The target is a YbjN domain-containing protein from an Acidimicrobiia bacterium.

Target sequence: MNSTQLADLARTWHADPDSGVVGIDLSREGWVGVRFEQTVRDFTTIWFTVGELTVAYEAYLSPPPRVNGEQVYELCLKRNASYWLAHIAIDRHGDLVIRGQFPVADADEDKFDDVLGVVYELVELTFRPVVRVGFERT

Starting minibinder sequence: MSEKDREKIFNILFTGFKEIKENPDSEFVKQFVIKKMGLKSDEQAEAFIEYLLEHADDILEEFEKQ

Structure prediction before any mutation:
Amino acid sequence: MNSTQLADLARTWHADPDSGVVGIDLSREGWVGVRFEQTVRDFTTIWFTVGELTVAYEAYLSPPPRVNGEQVYELCLKRNASYWLAHIAIDRHGDLVIRGQFPVADADEDKFDDVLGVVYELVELTFRPVVRVGFERT
Amino acid sequence: MSEKDREKIFNILFTGFKEIKENPDSEFVKQFVIKKMGLKSDEQAEAFIEYLLEHADDILEEFEKQ
């Protein structure tokens, strides 16, 4: 599956009211943005790039923690131990992100659906603890 | 700024701010900000995005002190 076929798949998800996909973004050349609803926050957007050998993806989790950074990073590292398809990382701006990749040879609808599900779950399980520990004082 | 406006800004920073930083001119980003803040034009959205890009750290620091 190439980038054009992924964009078409995303349009199919967006048209399906049961998919949870509430938006797509194709404005960035070579990128496919897929937005889906969350319960812990309004939405997540996952950005896909289909390269020659790998499909890479990234979703935003939070800004850099303002307090208790060591505790936040420990939480994220422990969370990572339970997931194989996506991992929490720190980007070049210090933001917490969820990233992953897989071989282009494995790219099909089921694989992209698995990625959406894992990113959805990681945000659902991780977002509120990160906010509570990293941005709130009690 | 009002407490409701601060809450809306907090939600923007924790939902889409990375996308705002990386592609501030995209139509999606502008419409997201317009909808969340109740703005009336692309020009207002562009000005608000510029404000967020300049002041996000100060805004987050202010919420921490609450």

Every structure and outcome here reflects how a prediction model saw the interface, and none was measured in a lab.

## Round 1: E64V

The first change, E64V in the binder's third helix, made the predicted affinity much higher. Glu64 had rested against target Val67 and formed a salt bridge with target Arg137. Valine instead met the target's Arg66 and Phe135, while binder Asp57 gained a salt bridge to that same Arg66. A small hydrophobic side chain probably suits the aromatic surface of Phe135 better than a carboxylate does. This became the running best.

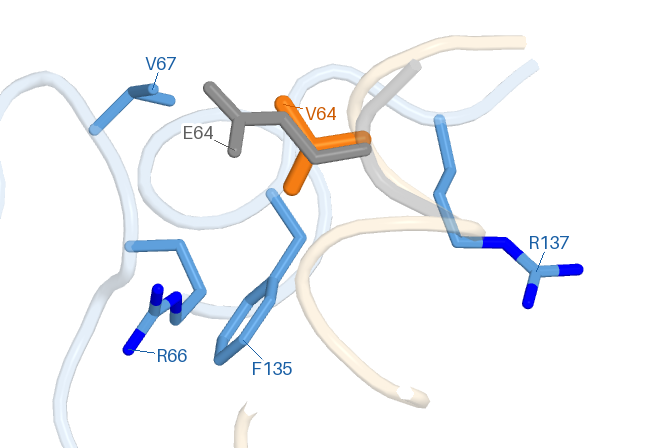
E64V, with the old side chain in gray, the new one in orange, and target Arg66, Val67, Phe135 and Arg137 in blue. Throughout, dashed lines are the polar contacts of just the one model drawn; only those that persist from model to model count as bonds in the text.

## Round 2: L13F+N23E

L13F+N23E was predicted to impair binding severely and was dropped. In the binder's first helix, Leu13 had made a backbone hydrogen bond with target Tyr60, while Asn23, in the following loop, only grazed target Arg28. The variant could not be placed reliably on the target. A bulkier ring at position 13 may crowd the interface, but either change could be responsible.

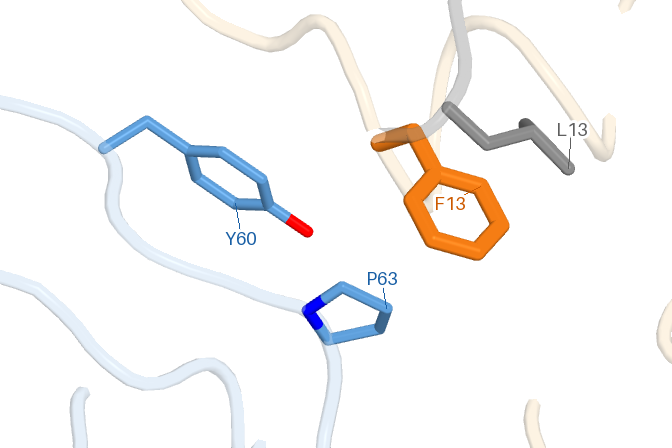
L13F beside target Tyr60 and Pro63.

## Round 3: F14Y

With F14Y, in the first helix, the design was predicted to bind more weakly. Phe14 had nestled among target Ser62, Pro63, Phe127, Val131 and Phe135, with a backbone hydrogen bond to target Arg41. Tyrosine kept the hydrophobic partners but lost Ser62 and Arg41. Its hydroxyl may be costly to bury in such a greasy pocket, where little can replace hydrogen bonds to water. Phe14 stayed.

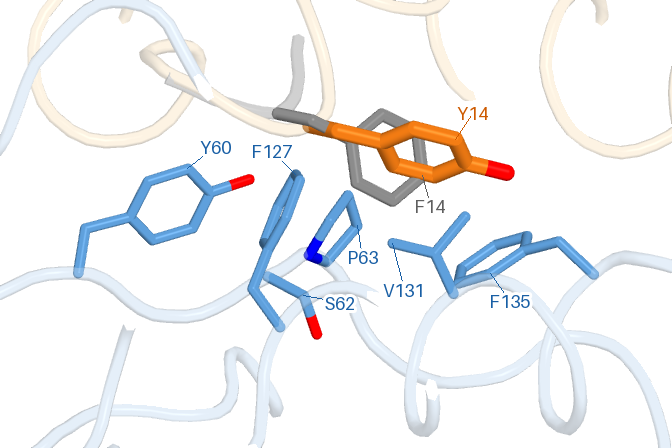
F14Y among target Pro63, Phe127, Val131 and Phe135.

## Round 4: F14I

At the same position, F14I was predicted to be neutral. Isoleucine held on to target Pro63, Phe127 and Val131, giving up the contacts with Arg41, Ser62 and Phe135. The pocket therefore seems not to require an aromatic ring. Since isoleucine shed Arg41 and Ser62 without penalty, tyrosine's trouble more likely came from its polarity or length. The running best was unchanged.

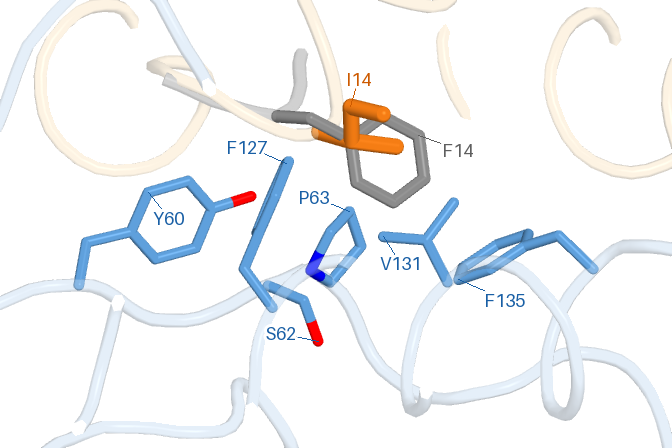
F14I with target Ser62, Pro63, Phe127, Val131 and Phe135.

## Round 5: K21I

Predicted affinity was far lower after K21I, near the end of the first helix. Lys21 had formed a salt bridge with target Asp95, whereas isoleucine found no lasting partner. The binder's Phe17, Glu19 and Leu60 also lost some packing. Reaching this acidic spot appears to take a long, positively charged side chain, and the change was discarded.

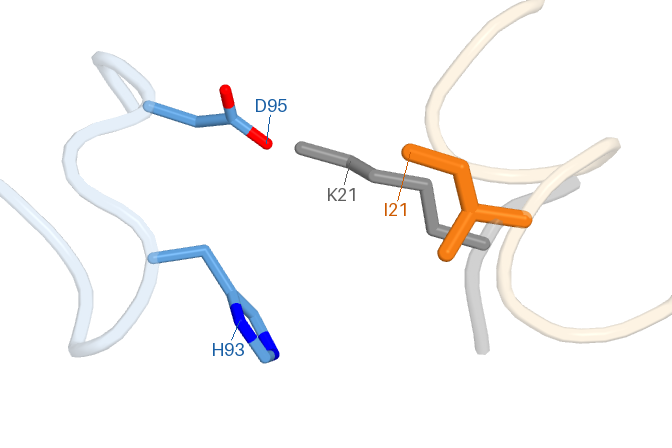
K21I near target His93 and Asp95.

## Round 6: F14M+F28Q

The pair F14M+F28Q was predicted to destabilize the complex greatly and was not kept. Binder Phe14 had filled the hydrophobic pocket, and Phe28, in the second helix, had lain against target Arg35 and Phe43. No trustworthy arrangement emerged for the variant. Polar glutamine may be a poor substitute on that second surface, although altering both sites at once leaves the cause open.

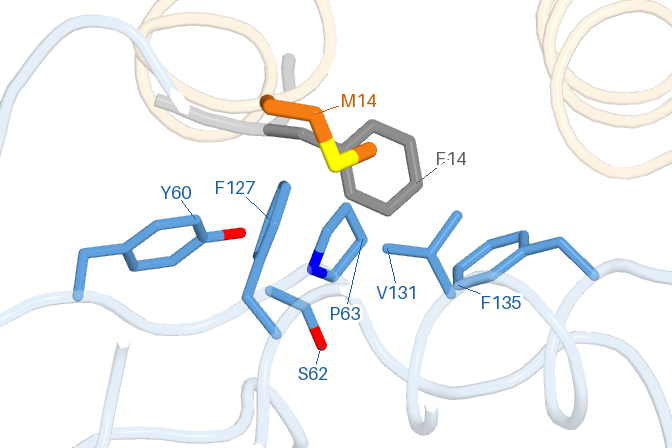
F14M amid target Pro63, Phe127, Val131 and Phe135.

## Round 7: G16D+K21R

G16D+K21R, both in the first helix, was predicted to improve binding. Gly16 had only brushed target Tyr60, and aspartate supplied a side chain that leaned on target Phe43. Arg21 preserved the salt bridge to target Asp95 and added contact with target His93, plausibly because its flat guanidinium group offers both charge and packing surface. Replacing glycine may also steady the helix. Neither change was tested alone, and both joined E64V in the running best.

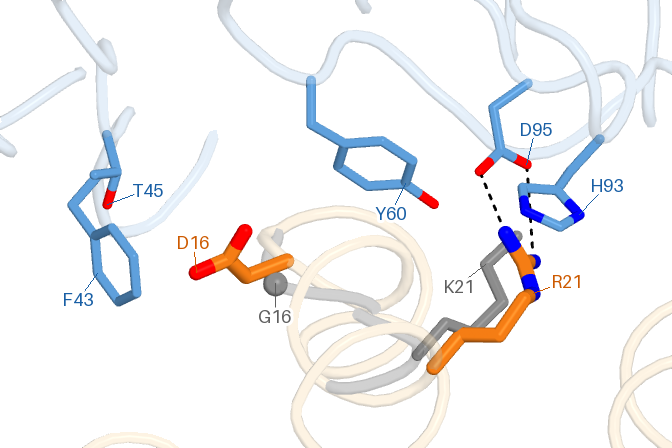
G16D+K21R with target Phe43, Tyr60, His93 and Asp95.

## Round 8: F63R

F63R, in the third helix, left predicted affinity about the same. Binder Phe63 had made only glancing contact with target Phe135. Arginine settled against that ring and paired with target Glu136, but binder Phe14 lost touch with target Ser62, and binder Val64 traded target Arg137 for Val67. The gains and losses may have cancelled, and exposed salt bridges are often worth little. The change was not adopted.

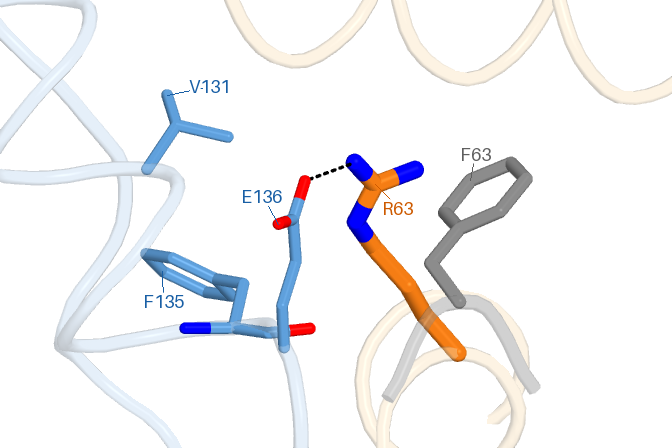
F63R alongside target Val131, Phe135 and Glu136.

## Round 9: E22Y+E61Y

Introducing two tyrosines with E22Y+E61Y was predicted to be deleterious. In the first helix, Glu22 had sat near the like charge of target Asp91, and Tyr22 replaced that repulsion with packing and a hydrogen bond to target His93. In the third helix, however, Glu61 had formed salt bridges with target Arg66 and Arg137, and Tyr61 scarcely reached Arg66. Losing those charge pairs probably outweighed any benefit, and both glutamates remained.

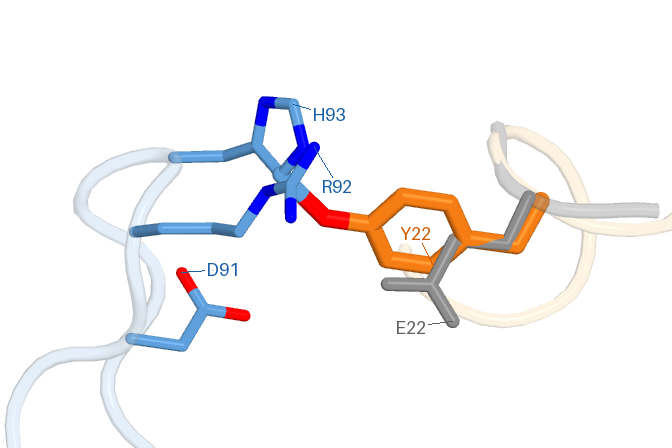
E22Y next to target Asp91, Arg92 and His93.

## Round 10: D16S+R21I

The D16S+R21I variant was predicted to bind much more weakly and was set aside. Ser16 only skimmed target Phe43, where Asp16 had packed, and Ile21 lost arginine's hold on target His93 and Asp95. New salt bridges from binder Glu19 and Glu22 did not compensate. The serine may have contributed, but the echo of round 5 suggests that position 21 needs its positive charge.

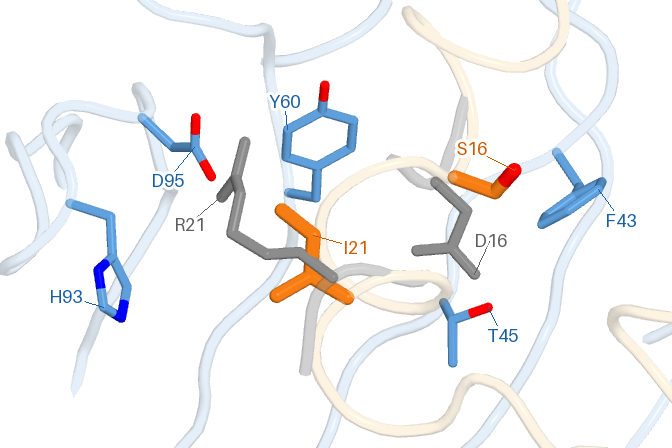
D16S+R21I with target Phe43, Tyr60, His93 and Asp95.

## Round 11: F14Y+T15F

Changing two first-helix neighbors, F14Y+T15F, sharply lowered predicted affinity. Binder Phe14 had occupied the pocket by target Phe127, and Thr15 had touched target Phe43. The new complex was too uncertain for its contacts to be read. Tyrosine had already been unfavorable alone, and a large ring next door may have added crowding. Neither change was retained.

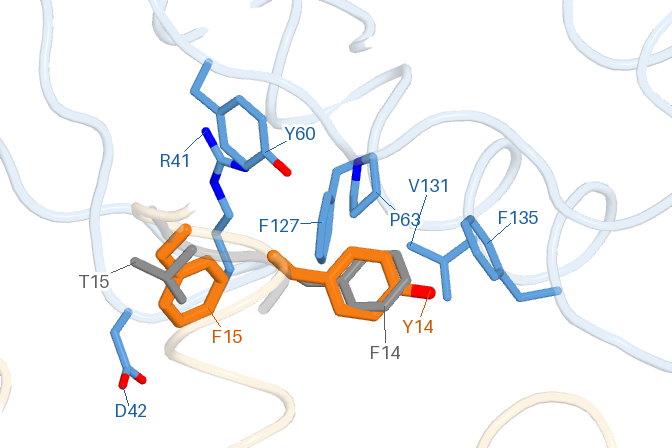
F14Y+T15F among target Arg41, Asp42, Pro63, Phe127 and Phe135.

## Round 12: F28L+E61D

F28L+E61D was predicted to stabilize the complex. Binder Leu28 gave up phenylalanine's contact with target Phe43, but reached target Ile24 and added a backbone hydrogen bond to its packing against target Arg35. Binder Asp61 kept the salt bridge to target Arg66 while losing the one to Arg137. Elsewhere, binder Asp16 paired with target Arg35. The smaller leucine may let the second helix settle closer, though the credit cannot be divided. Both changes entered the running best.

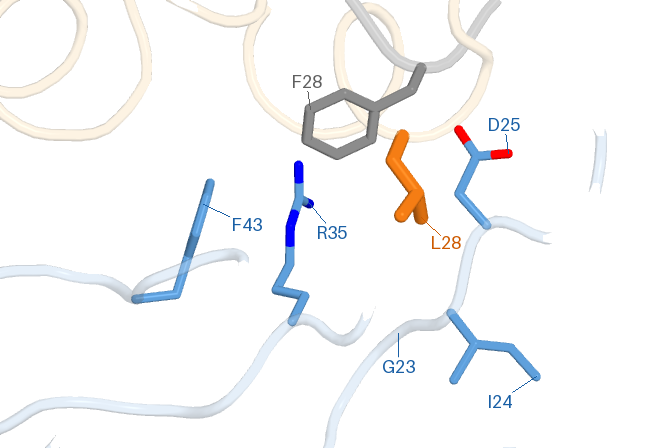
F28L beside target Ile24, Arg35 and Phe43.

## Round 13: S26Q

S26Q, in the loop between the first two helices, was predicted to be strongly deleterious. Ser26 had hardly touched target Asp25, and glutamine made no consistent contact. The more telling difference lay nearby, where binder Leu28 lost its grip on target Ile24 and Arg35, including the hydrogen bond. Serine may matter mainly by shaping the loop that positions the second helix, and it was left in place.

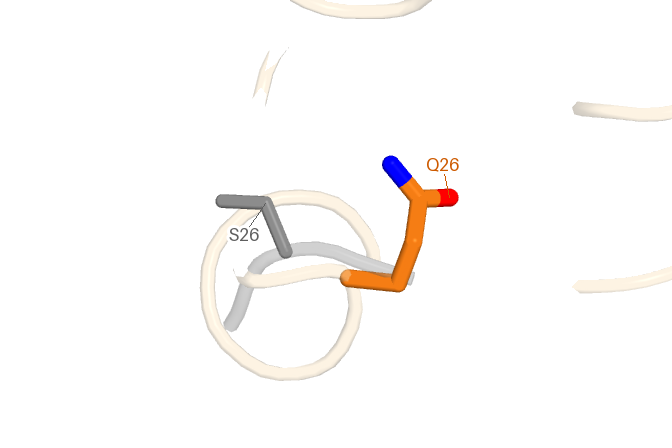
S26Q, with the old binder superimposed on the new pose and no target residue close enough to draw.

## Round 14: F14M+F63R

With F14M+F63R, the design was predicted to bind more tightly. Met14 retained the backbone hydrogen bond to target Arg41 and the packing with Pro63, Phe127 and Phe135, but not Ser62 or Val131. Binder Phe63 had by now been resting on target Arg137, and Arg63 only grazed that residue and Phe135. Meanwhile, binder Phe10, Thr15 and Val64 gained contacts with target Phe135, Arg41 and Glu136, respectively.

Flexible methionine may have helped its neighbors settle. F63R alone had been neutral, but on an earlier design, so its share here is unknown. Both changes were carried forward.

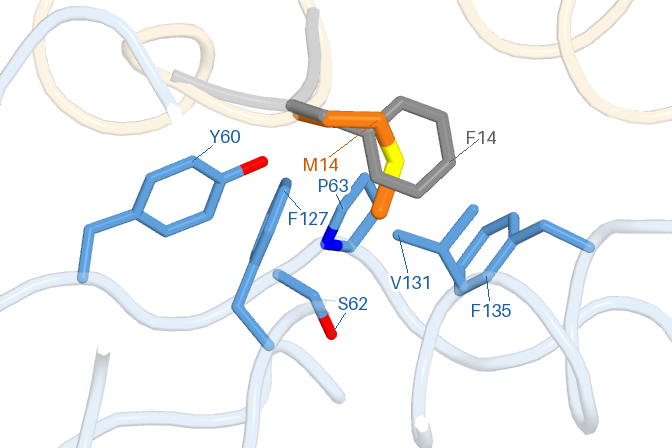
F14M surrounded by target Ser62, Pro63, Phe127, Val131 and Phe135.

## Round 15: F10Q+L60D

F10Q+L60D was predicted to impair binding heavily and was rejected. Phe10, in the first helix, had covered target Val131 and Phe135, and glutamine held neither. Leu60, in the third, had touched target Pro63, Arg66 and Phe135, while aspartate kept only Arg66. It formed a salt bridge there, but binder Asp57 lost its own. Polar side chains seem unable to replace the nonpolar cover over this patch.

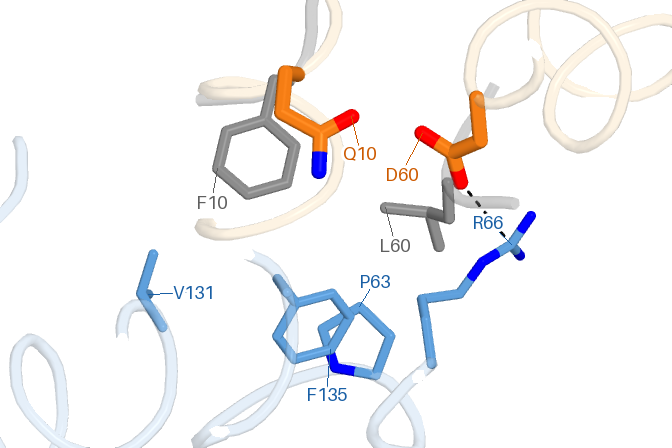
F10Q+L60D with target Pro63, Arg66, Val131 and Phe135.

## Round 16: F10Y+L60N

At the same two positions, F10Y+L60N gave a far lower predicted affinity. The packing of binder Phe10 and Leu60 around target Phe135 gave way to a complex with no dependable geometry. Both replacements are uncharged, which suggests that added polarity is enough to disturb at least one of these sites. The running best stood.

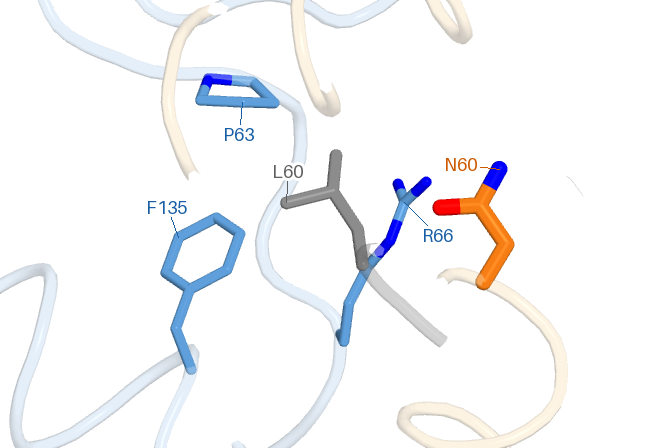
L60N near target Pro63, Arg66 and Phe135, with the variant superimposed on the earlier design's pose.

## Round 17: F10K+E19M

F10K+E19M was predicted to destabilize the complex severely and was also dropped. Lysine put a charge where binder Phe10 had met target Val131 and Phe135. Methionine removed a like-charge approach between binder Glu19 and target Asp25, but also the carboxylate suited to hydrogen bonding with target Trp47. With no reliable placement of the variant, the cause is uncertain, though it fits a need for a nonpolar residue at position 10.

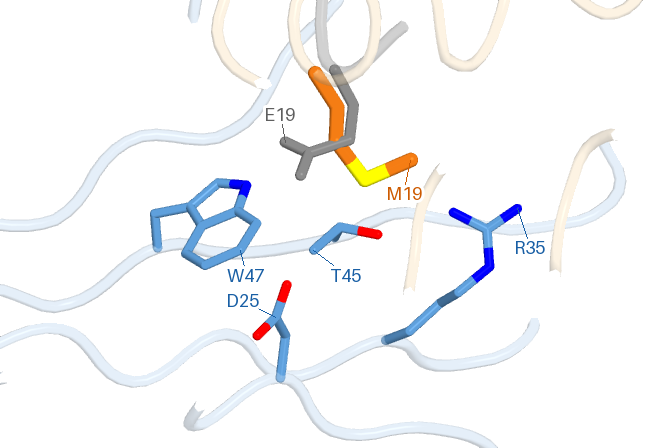
E19M beside target Asp25, Arg35, Thr45 and Trp47.

## The final design

The best design overall came from round 14 and carried F14M+G16D+K21R+F28L+E61D+F63R+E64V. Its interface was modelled with confidence, and its predicted affinity was much higher than that of the starting design.

Final sequence: MSEKDREKIFNILMTDFKEIRENPDSELVKQFVIKKMGLKSDEQAEAFIEYLLEHADDILDERVKQ

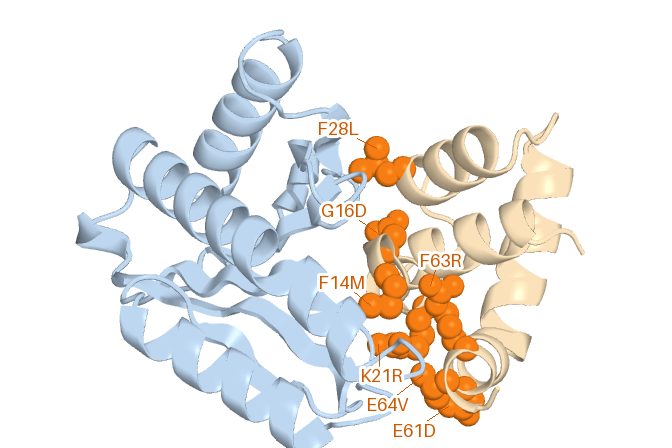
The whole final complex, with the target in pale blue, the binder in pale orange and the side chains that differ from the start as orange spheres.

## What this target wants

The predictions favor nonpolar cover over target Pro63, Phe127, Val131 and Phe135, supplied by binder Phe10, Leu60, Val64 and a hydrophobic residue at position 14. Phenylalanine, isoleucine and methionine were all accommodated there. On a second surface, around target Ile24, Arg35 and Phe43, the favored design used binder Thr15, Asp16, Leu28 and Phe32.

Around this packing, the predictions favor complementary charges. Binder position 21 calls for lysine or arginine facing target Asp95, and acids at binder positions 57 and 61 suit target Arg66. Binder Lys18 paired with target Glu58 and Asp91, and binder Lys36 with target Asp42, though neither lysine was varied.

The predictions argue against tyrosine at binder position 14, loss of the positive charge at 21, and glutamine in place of the loop's Ser26. They also disfavor more polar residues at 10 and 60, although that evidence comes only from paired changes.